# A nanobody against an OmpR/PhoB-type domain

The surface that this nanobody covered on its target, an OmpR/PhoB-type domain-containing protein, took in a helix bearing arginine and tyrosine side chains, a nearby strand, and a loop presenting a tyrosine and a glycine. Lysines dotted the site, and an acidic loop led into the helix.

Target sequence: MAVVMDETTTSLVFARWTLHGDGRLTGVEADIQLAPKEGHVLRLLLASGGALMTKDRLLELAWPRGEVADESLTRCIYSLRKHLRADKGFIKTIYGKGYRFTCPVRTGDQPRAVAHVCAVCGQASNVQS

Starting nanobody sequence: DVQLVESGGGLVQAGGSLRLSCAASGFTFEIYVMYWGRQAPGKGREWVSGIDFDGDQTAYASSVKGRFTISRDNAKNTLYLQMNNLKPEDTALYYCAREGFTSGLPAYWGQGTQVTVSS

Predicted structure:
């Protein structure tokens, strides 16, 4: 399975969720417009391919001018986990370092691939290879 | 004005148990990862345990795994460390800490509570 490094307009699919290019996060009975920084942080996590995204890296990428309120990243992660409800465990804390996204991710426009069942939610996703 | 106040330390015989508490104020406790650390006499600080914002994820140093249990009560803004089967090498100043905004060492920590384990 491969995760394509994301462009800001590409839809990203994980389990039963889709993050659209305009920052809308949709799922089963959910249609949420993320705040701009929430959408940006989630996209960075989804595009990471399951790698550790350090707090420093997320701050550099999502707040490139470096001016950020003390709790900004922490509150973004908290808000994203709240939006994901039962799937909040897809965003894993790596103590002292940052976060990992644990569910397989694909783009919405990739060729057909063998479906994978997400270990956390048990739902099949259309993973492109 | 982040404040972290530890309590529950004391003198205990080897094999005994203690429960430490950390009362937090001055920040929104429920959104932060919290840690316990310790500092033995003449040694540097050692990370002991960590817990995610809602308690779903926990981690422990290998020296305490299976003996210590971290927990939190977000309604009471309180962090706990249950310490069982204590050993003399667990003697240390125990402190709670809140994660910082960047990677690395915690940005805020309390003054600590002393745990002394006699043989």
């Amino acid at each position: 399975m491969a995760v394509v490094m994301d462009e800001t307009t590409t839809s990203l699919v994980f389990a039963r969720w889709t993050l659209h290019g305009d920052g809308r996060l949709t799922g089963v009975e959910a249609d949420i417009q993320l705040a701009p920084k929430e959408g940006h942080v989630l996209r960075l996590l989804l595009a990471s391919g399951g790698a550790l995204m350090t707090k420093d890296r997320l701050l550099e990428l999502a707040w490139p001018r470096g001016e950020v309120a003390d709790e900004s990243l922490t509150r973004c992660i908290y808000s994203l986990r709240k939006h994901l409800r039962a799937d909040k465990g897809f965003i894993k804390t790596i103590y002292g370092k940052g976060y990992r996204f644990t569910c397989p991710v694909r783009t919405g426009d990739q060729p057909r691939a063998v479906a994978h069942v997400c270990a956390v939610c048990g739902q099949a996703s259309n993973v492109q290879s | 004005d982040v404040q972290l106040v530890e309590s529950g330390g004391g003198l205990v015989q080897a094999g005994g148990s203690l429960r430490l508490s950390c009362a937090a104020s001055g920040f929104t406790f429920e959104i932060y990862v919290m840690y316990w650390g310790r500092q033995a006499p003449g040694k540097g600080r050692e990370w002991v345990s960590g817990i995610d914002f809602d308690g779903d994820q926990t981690a422990y140093a290998s020296s305490v795994k299976g003996r210590f249990t971290i927990s939190r009560d977000n309604a009471k803004n309180t962090l706990y460390l249950q310490m069982n089967n204590l050993k003399p090498e667990d003697t240390a100043l125990y402190y709670c800490a809140r994660e910082g905004f960047t990677s690395g060492l915690p940005a805020y920590w309390g003054q600590g509570t002393q745990v002394t384990v006699s043989s």

Residues are numbered sequentially along each chain, without an antibody numbering scheme. All structures and binding effects described here are computed predictions and should not be taken for experimental results.

In the starting model, binder Ile31 in CDR1 and Phe53 in CDR2 lay against the helix around target Tyr78, while binder Val33, Tyr35, Gln57 and Ala59 gathered around target Tyr95. Salt bridges joined binder Asp52 to target Arg81, binder Asp54 and Asp56 to target Lys88, and binder Glu99 in CDR3 to target Lys55. Each mutant was made from, and compared with, the best design so far, here called the working design.

## CDR3 beside target Lys55 and Gly96

Gly100→Asp, in CDR3, gave higher predicted affinity. Like the glycine, the aspartate hydrogen-bonded to target Lys55 through its backbone, and it added no salt bridge. Elsewhere, binder Ile31 exchanged target Thr74 for Glu71, binder Phe53 reached target Ile77, and binder Gln57 bonded to the backbone of target Ile91, while binder Ser103 lost hydrogen bonds to target Asp56 and Lys97. Replacing a flexible glycine may have changed how the loop settled, although the local contacts did not explain the gain. This mutant became the working design.

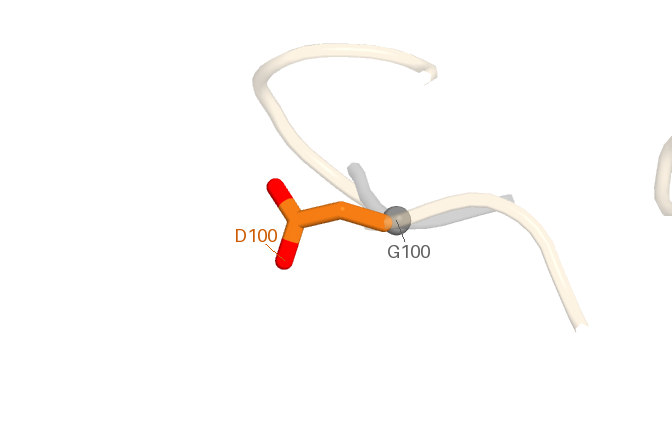
The Gly100→Asp site, with the old residue in gray and the new in orange; target residues, blue in these close-ups, are too distant to be drawn here. Each close-up shows one of several predicted models, with close polar atoms joined by dashes; some don't hold up in repeat predictions, and the text doesn't count them.

With Gly104→Met, also in CDR3, predicted binding was far weaker. The glycine had only grazed target Lys55 and Gly96, and the mutant could not be placed reliably on the target. Glycine fits tight spaces and allows unusual backbone angles, and either property may have mattered here.

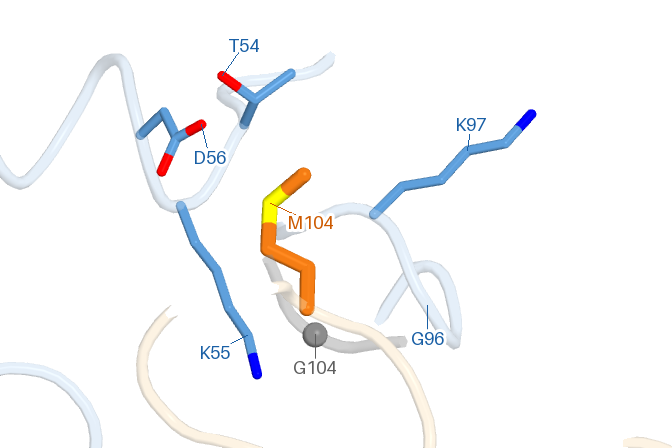
Gly104→Met, shown with target Thr54, Lys55, Asp56, Gly96 and Lys97.

Next door, Leu105→Arg left computed binding about the same. Both residues rested against target Gly96, presumably because the aliphatic stem of arginine could stand in for leucine. The positive charge brought no evident benefit, and Leu105 stayed.

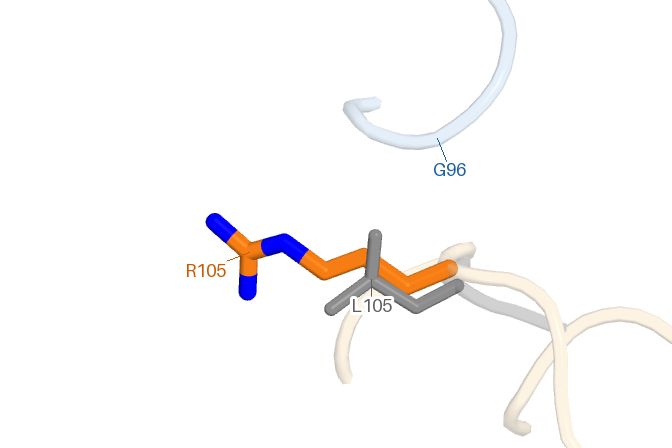
Leu105→Arg beside target Gly96.

## CDR2 at target Tyr95, and CDR3 at target Asp56

Computed binding went down sharply with Ile51→Phe in CDR2. The isoleucine had made only marginal contact with target Tyr95, and no dependable model of the mutant complex emerged. This position usually faces into the nanobody fold, so a rigid aromatic ring may have disturbed the support for binder Asp52 and Phe53.

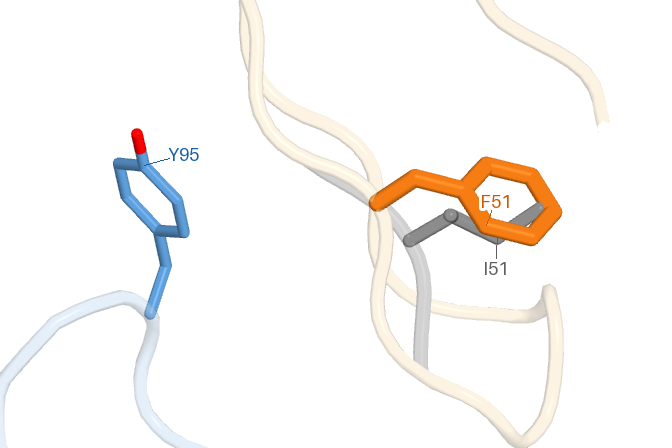
Ile51→Phe near target Tyr95.

Ile51→Met, at the same position, made no appreciable difference to predicted affinity. Methionine brushed target Tyr95 as isoleucine had, and its flexible chain probably fitted where the ring could not. The salt bridge from binder Asp54 to target Lys88 disappeared without a clear penalty, which suggested that this pairing was dispensable. The working design kept Ile51.

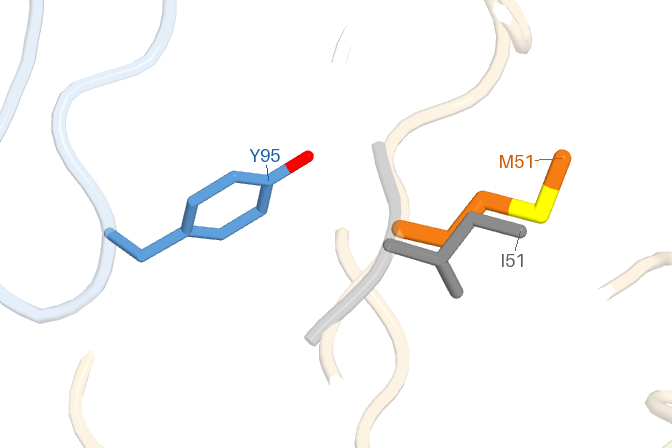
Ile51→Met near target Tyr95.

In CDR3, Thr102→Gln left predicted binding essentially unchanged and was not adopted. Either residue leaned on target Leu59 and formed a main-chain hydrogen bond with the backbone of target Asp56, a bond that requires no particular side chain. Binder Phe101 lost its contacts with target Val68 and Ala69, apparently at little cost.

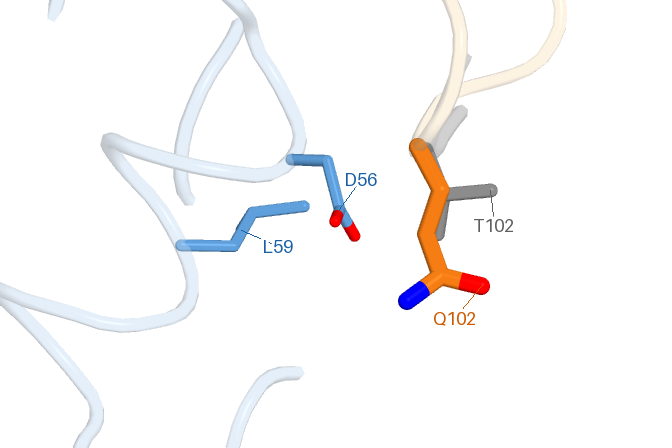
Thr102→Gln with target Asp56 and Leu59.

The CDR2 mutant Gln57→Val had much lower predicted affinity. The glutamine had reached along the target strand, hydrogen-bonding to the backbone of Ile91 and Thr93 and lying against Lys92, while its own backbone bonded to target Tyr95. With valine, the binding arrangement became uncertain. A short, branched, nonpolar side chain cannot satisfy a strand's exposed polar groups, which plausibly accounted for the loss.

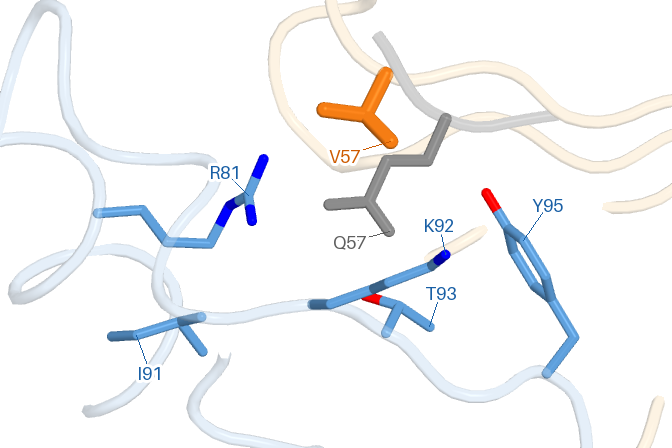
Gln57→Val with target Arg81, Ile91, Lys92, Thr93 and Tyr95.

## CDR3 between the acidic loop and target Gly96

Predicted affinity held steady with Asp100→Leu. The backbone hydrogen bond to target Lys55 persisted, and binder Phe101 merely slipped away from target Ala69. Since a nonpolar residue did about as well as aspartate, the earlier gain at this position was unlikely to have come from charge. Asp100 was retained.

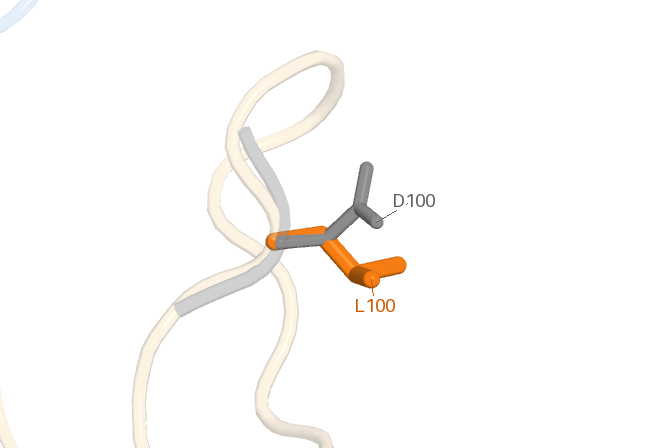
The Asp100→Leu site, with no target residue near enough to be drawn.

Gly104→Asp made predicted binding weaker. Where glycine had skimmed target Lys55 and Gly96, aspartate skimmed only Gly96 and found no salt bridge. Binder Phe101 lost its backbone bond to target Lys55, and binder Phe53 and Gln57 drew away from target Ile77 and Lys92, respectively, although binder Ile31 regained target Thr74. Making room for a side chain here seemed to shift the nanobody across the site.

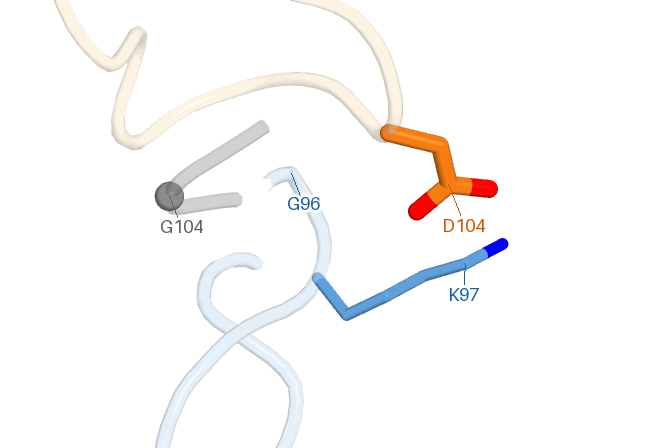
Gly104→Asp with target Gly96 and Lys97, the old binder laid onto the new pose.

With Phe101→Asp, computed binding went up by a large margin. The phenylalanine had spread across target Val68, Ala69, Asp70 and Glu71, with a backbone bond to target Lys55. Aspartate instead hydrogen-bonded to the backbone of target Glu71, despite sitting close to the like charge of target Asp70. Carboxylates often accept bonds from exposed backbone amides near the start of a helix, and that may have suited this spot better than an aromatic ring.

Changes farther away may also have contributed. Binder Thr28 gained a backbone bond to target Glu71, binder Ile31 met target Thr74, and binder Asp52 bonded to target Thr93. Against that, binder Phe53 left target Ile77 and binder Gln57 lost its bond to target Ile91. The working design now carried Gly100→Asp/Phe101→Asp.

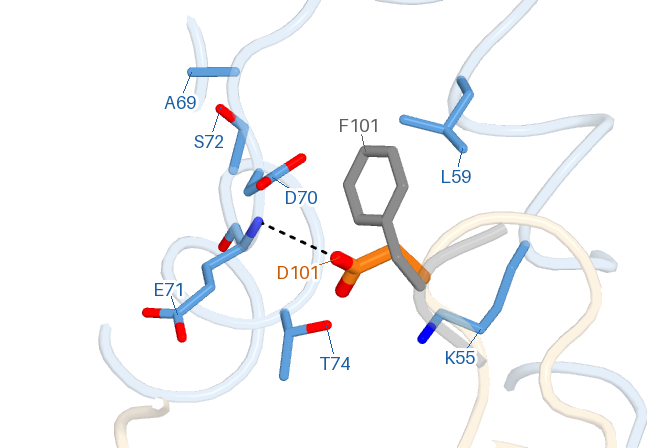
Phe101→Asp with target Lys55, Leu59, Ala69, Asp70, Glu71, Ser72 and Thr74.

On this background, Gly104→Arg lowered predicted affinity greatly. The glycine had been in faint contact with target Lys55, Gly96 and Lys97, and the mutant had no well-defined placement. A positive charge between lysines would be unwelcome, but neutral and acidic replacements had also done harm, so crowding or backbone strain was the likelier common cause.

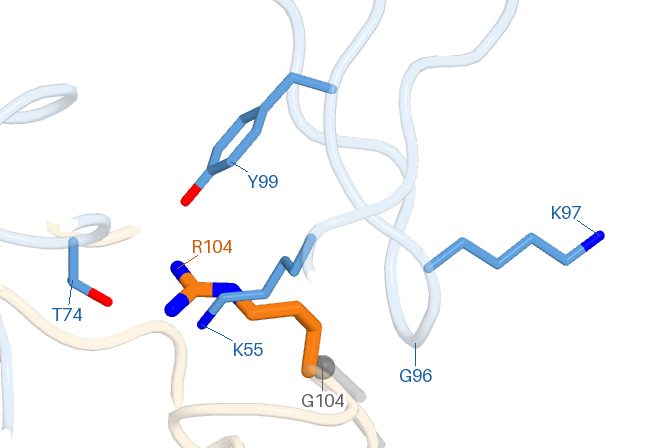
Gly104→Arg laid onto the earlier design's pose, with target Lys55, Thr74, Gly96, Lys97 and Tyr99.

## Around target Lys55 and the Tyr95–Gly96 loop

Predicted binding was much weaker for Glu99→His, at the start of CDR3. The salt bridge to target Lys55 gave way to glancing contacts with target Lys55, Thr93, Gly96 and Tyr99. Binder Asp52 also lost its bonds to target Arg81 and Thr93, and binder Tyr35 its bond to the backbone of target Gly96. New contacts from binder Val33 to target Thr93, and from binder Trp47 and Ile51 to target Tyr95, did not compensate. The glutamate's charge pairing may therefore have helped hold the wider interface in register.

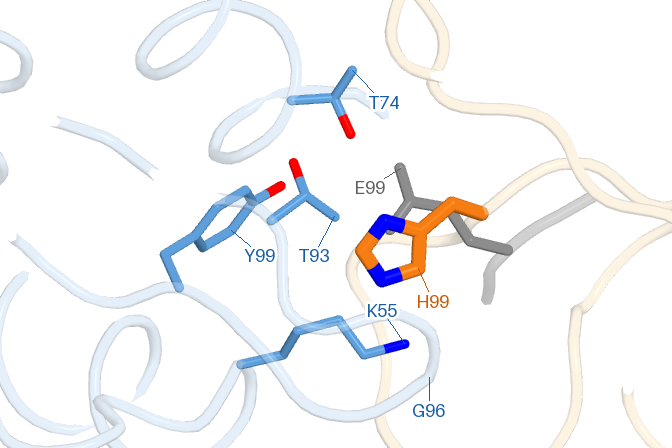
Glu99→His with target Lys55, Thr74, Thr93, Gly96 and Tyr99.

Glu99→Trp sent computed binding steeply down. The complex was too uncertain for its contacts to be read, but tryptophan, like histidine, offered target Lys55 a ring in place of a carboxylate. Both results were consistent with a need for negative charge here, though neither separated charge from shape.

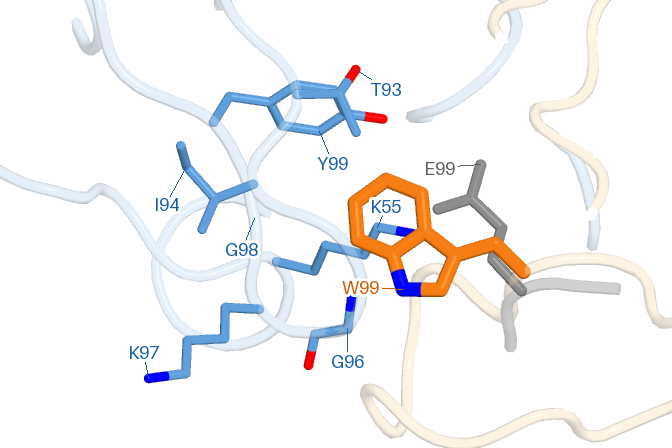
Glu99→Trp with target Lys55, Thr93, Ile94, Gly96, Lys97, Gly98 and Tyr99.

For Asp100→Gln, predicted affinity was far lower. The backbone bond to target Lys55 survived, and new contacts linked binder Trp47 to target Tyr95, binder Glu99 to target Tyr99, and binder Ser103 to the backbone of target Lys55. However, binder Asp52 lost its hold on target Arg81 and Thr93, as it had with Glu99→His. That shared loss pointed to Asp52 as an anchor, although why glutamine should dislodge it when leucine had not was unclear.

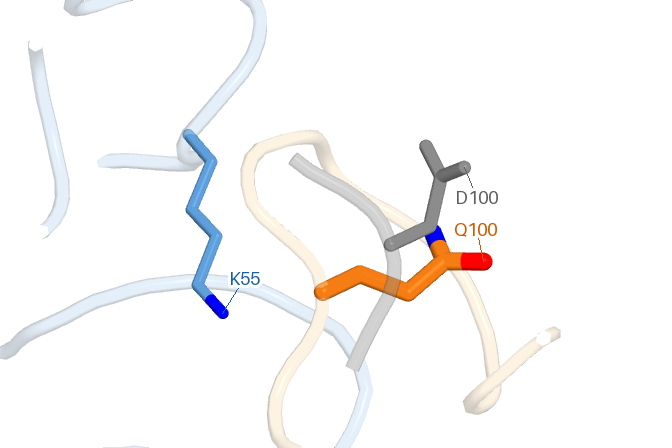
Asp100→Gln beside target Lys55.

Leu105→Asp weakened predicted binding. Leucine had sat against target Gly96, whereas aspartate hardly reached it. Taken with the neutral result for arginine, this suggested that the position needed enough aliphatic side chain to cover the target's glycine.

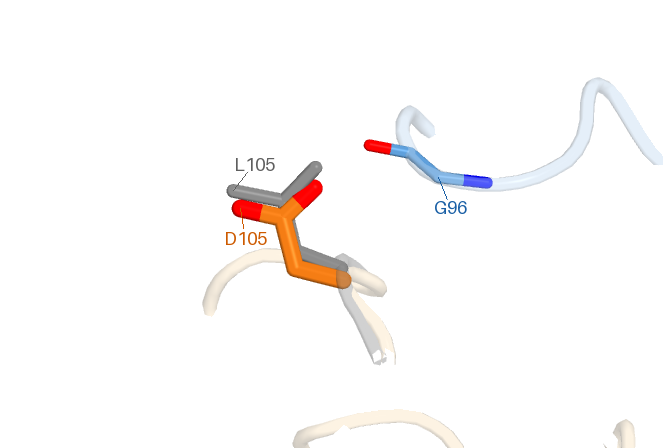
Leu105→Asp beside target Gly96.

Computed binding stayed level with Asp100→Ala, and the working design was left as it was. Alanine preserved the backbone bond to target Lys55, again implying that the carboxylate at this position contributed little directly.

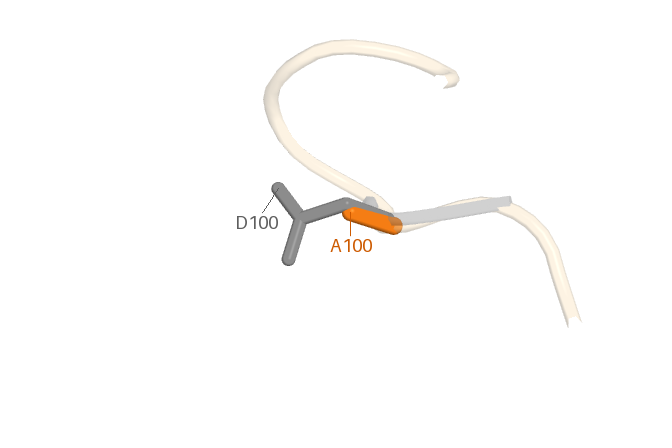
The Asp100→Ala site, with no target residue close enough to appear.

Gly104→Trp gave far weaker predicted binding. In place of glycine's light contact with target Lys55, Gly96 and Lys97, there was no trustworthy arrangement of the complex to inspect. Every side chain tried here had been unfavorable, whatever its charge, as would be expected of a cramped position or a turn that depends on glycine.

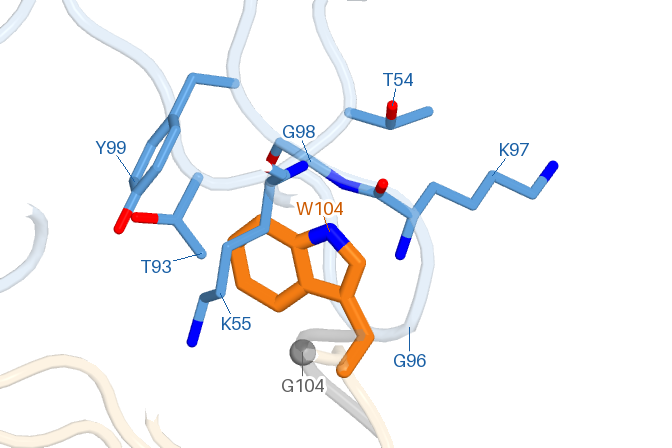
Gly104→Trp with target Thr54, Lys55, Thr93, Gly96, Lys97, Gly98 and Tyr99.

## The interface as a whole

The best design overall was Gly100→Asp/Phe101→Asp. Its predicted binding was far stronger than that of the starting nanobody, and its interface was modelled with confidence.

Final nanobody sequence: DVQLVESGGGLVQAGGSLRLSCAASGFTFEIYVMYWGRQAPGKGREWVSGIDFDGDQTAYASSVKGRFTISRDNAKNTLYLQMNNLKPEDTALYYCAREDDTSGLPAYWGQGTQVTVSS

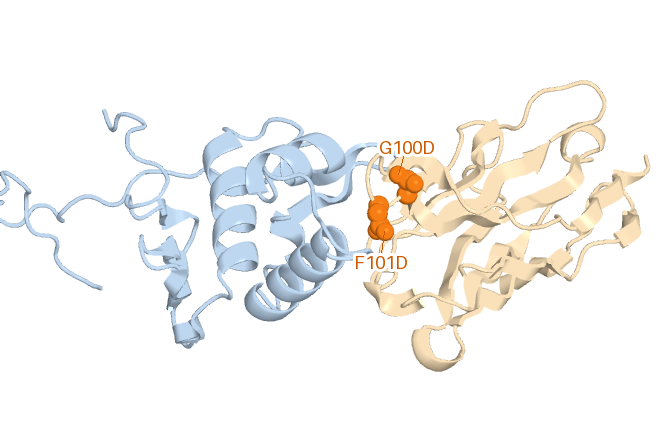
The whole final complex, with the target in pale blue, the binder in pale orange, and the side chains that differ from the start as orange spheres.

The predictions favor a binder with well-placed carboxylates: Glu99 facing target Lys55, Asp52 facing target Arg81 and Thr93, and Asp101 at the backbone of target Glu71. They also favor a long hydrogen-bonding side chain, as in binder Gln57, along the target strand, and aliphatic bulk at binder position 105 over target Gly96. The final model kept binder Ile31 and Phe53 against the helix and binder Val33, Tyr35 and Ala59 around target Tyr95, but those positions were never varied.

Binder position 100 bonded through its backbone and accepted aspartate, leucine or alanine, with glycine less favorable and glutamine strongly disfavored. Position 102 accepted threonine or glutamine, and position 51 isoleucine or methionine. The changes that the predictions argue against in the binder are phenylalanine at 51, valine at 57, a ring in place of Glu99, aspartate at 105 and, most consistently, a side chain in place of Gly104.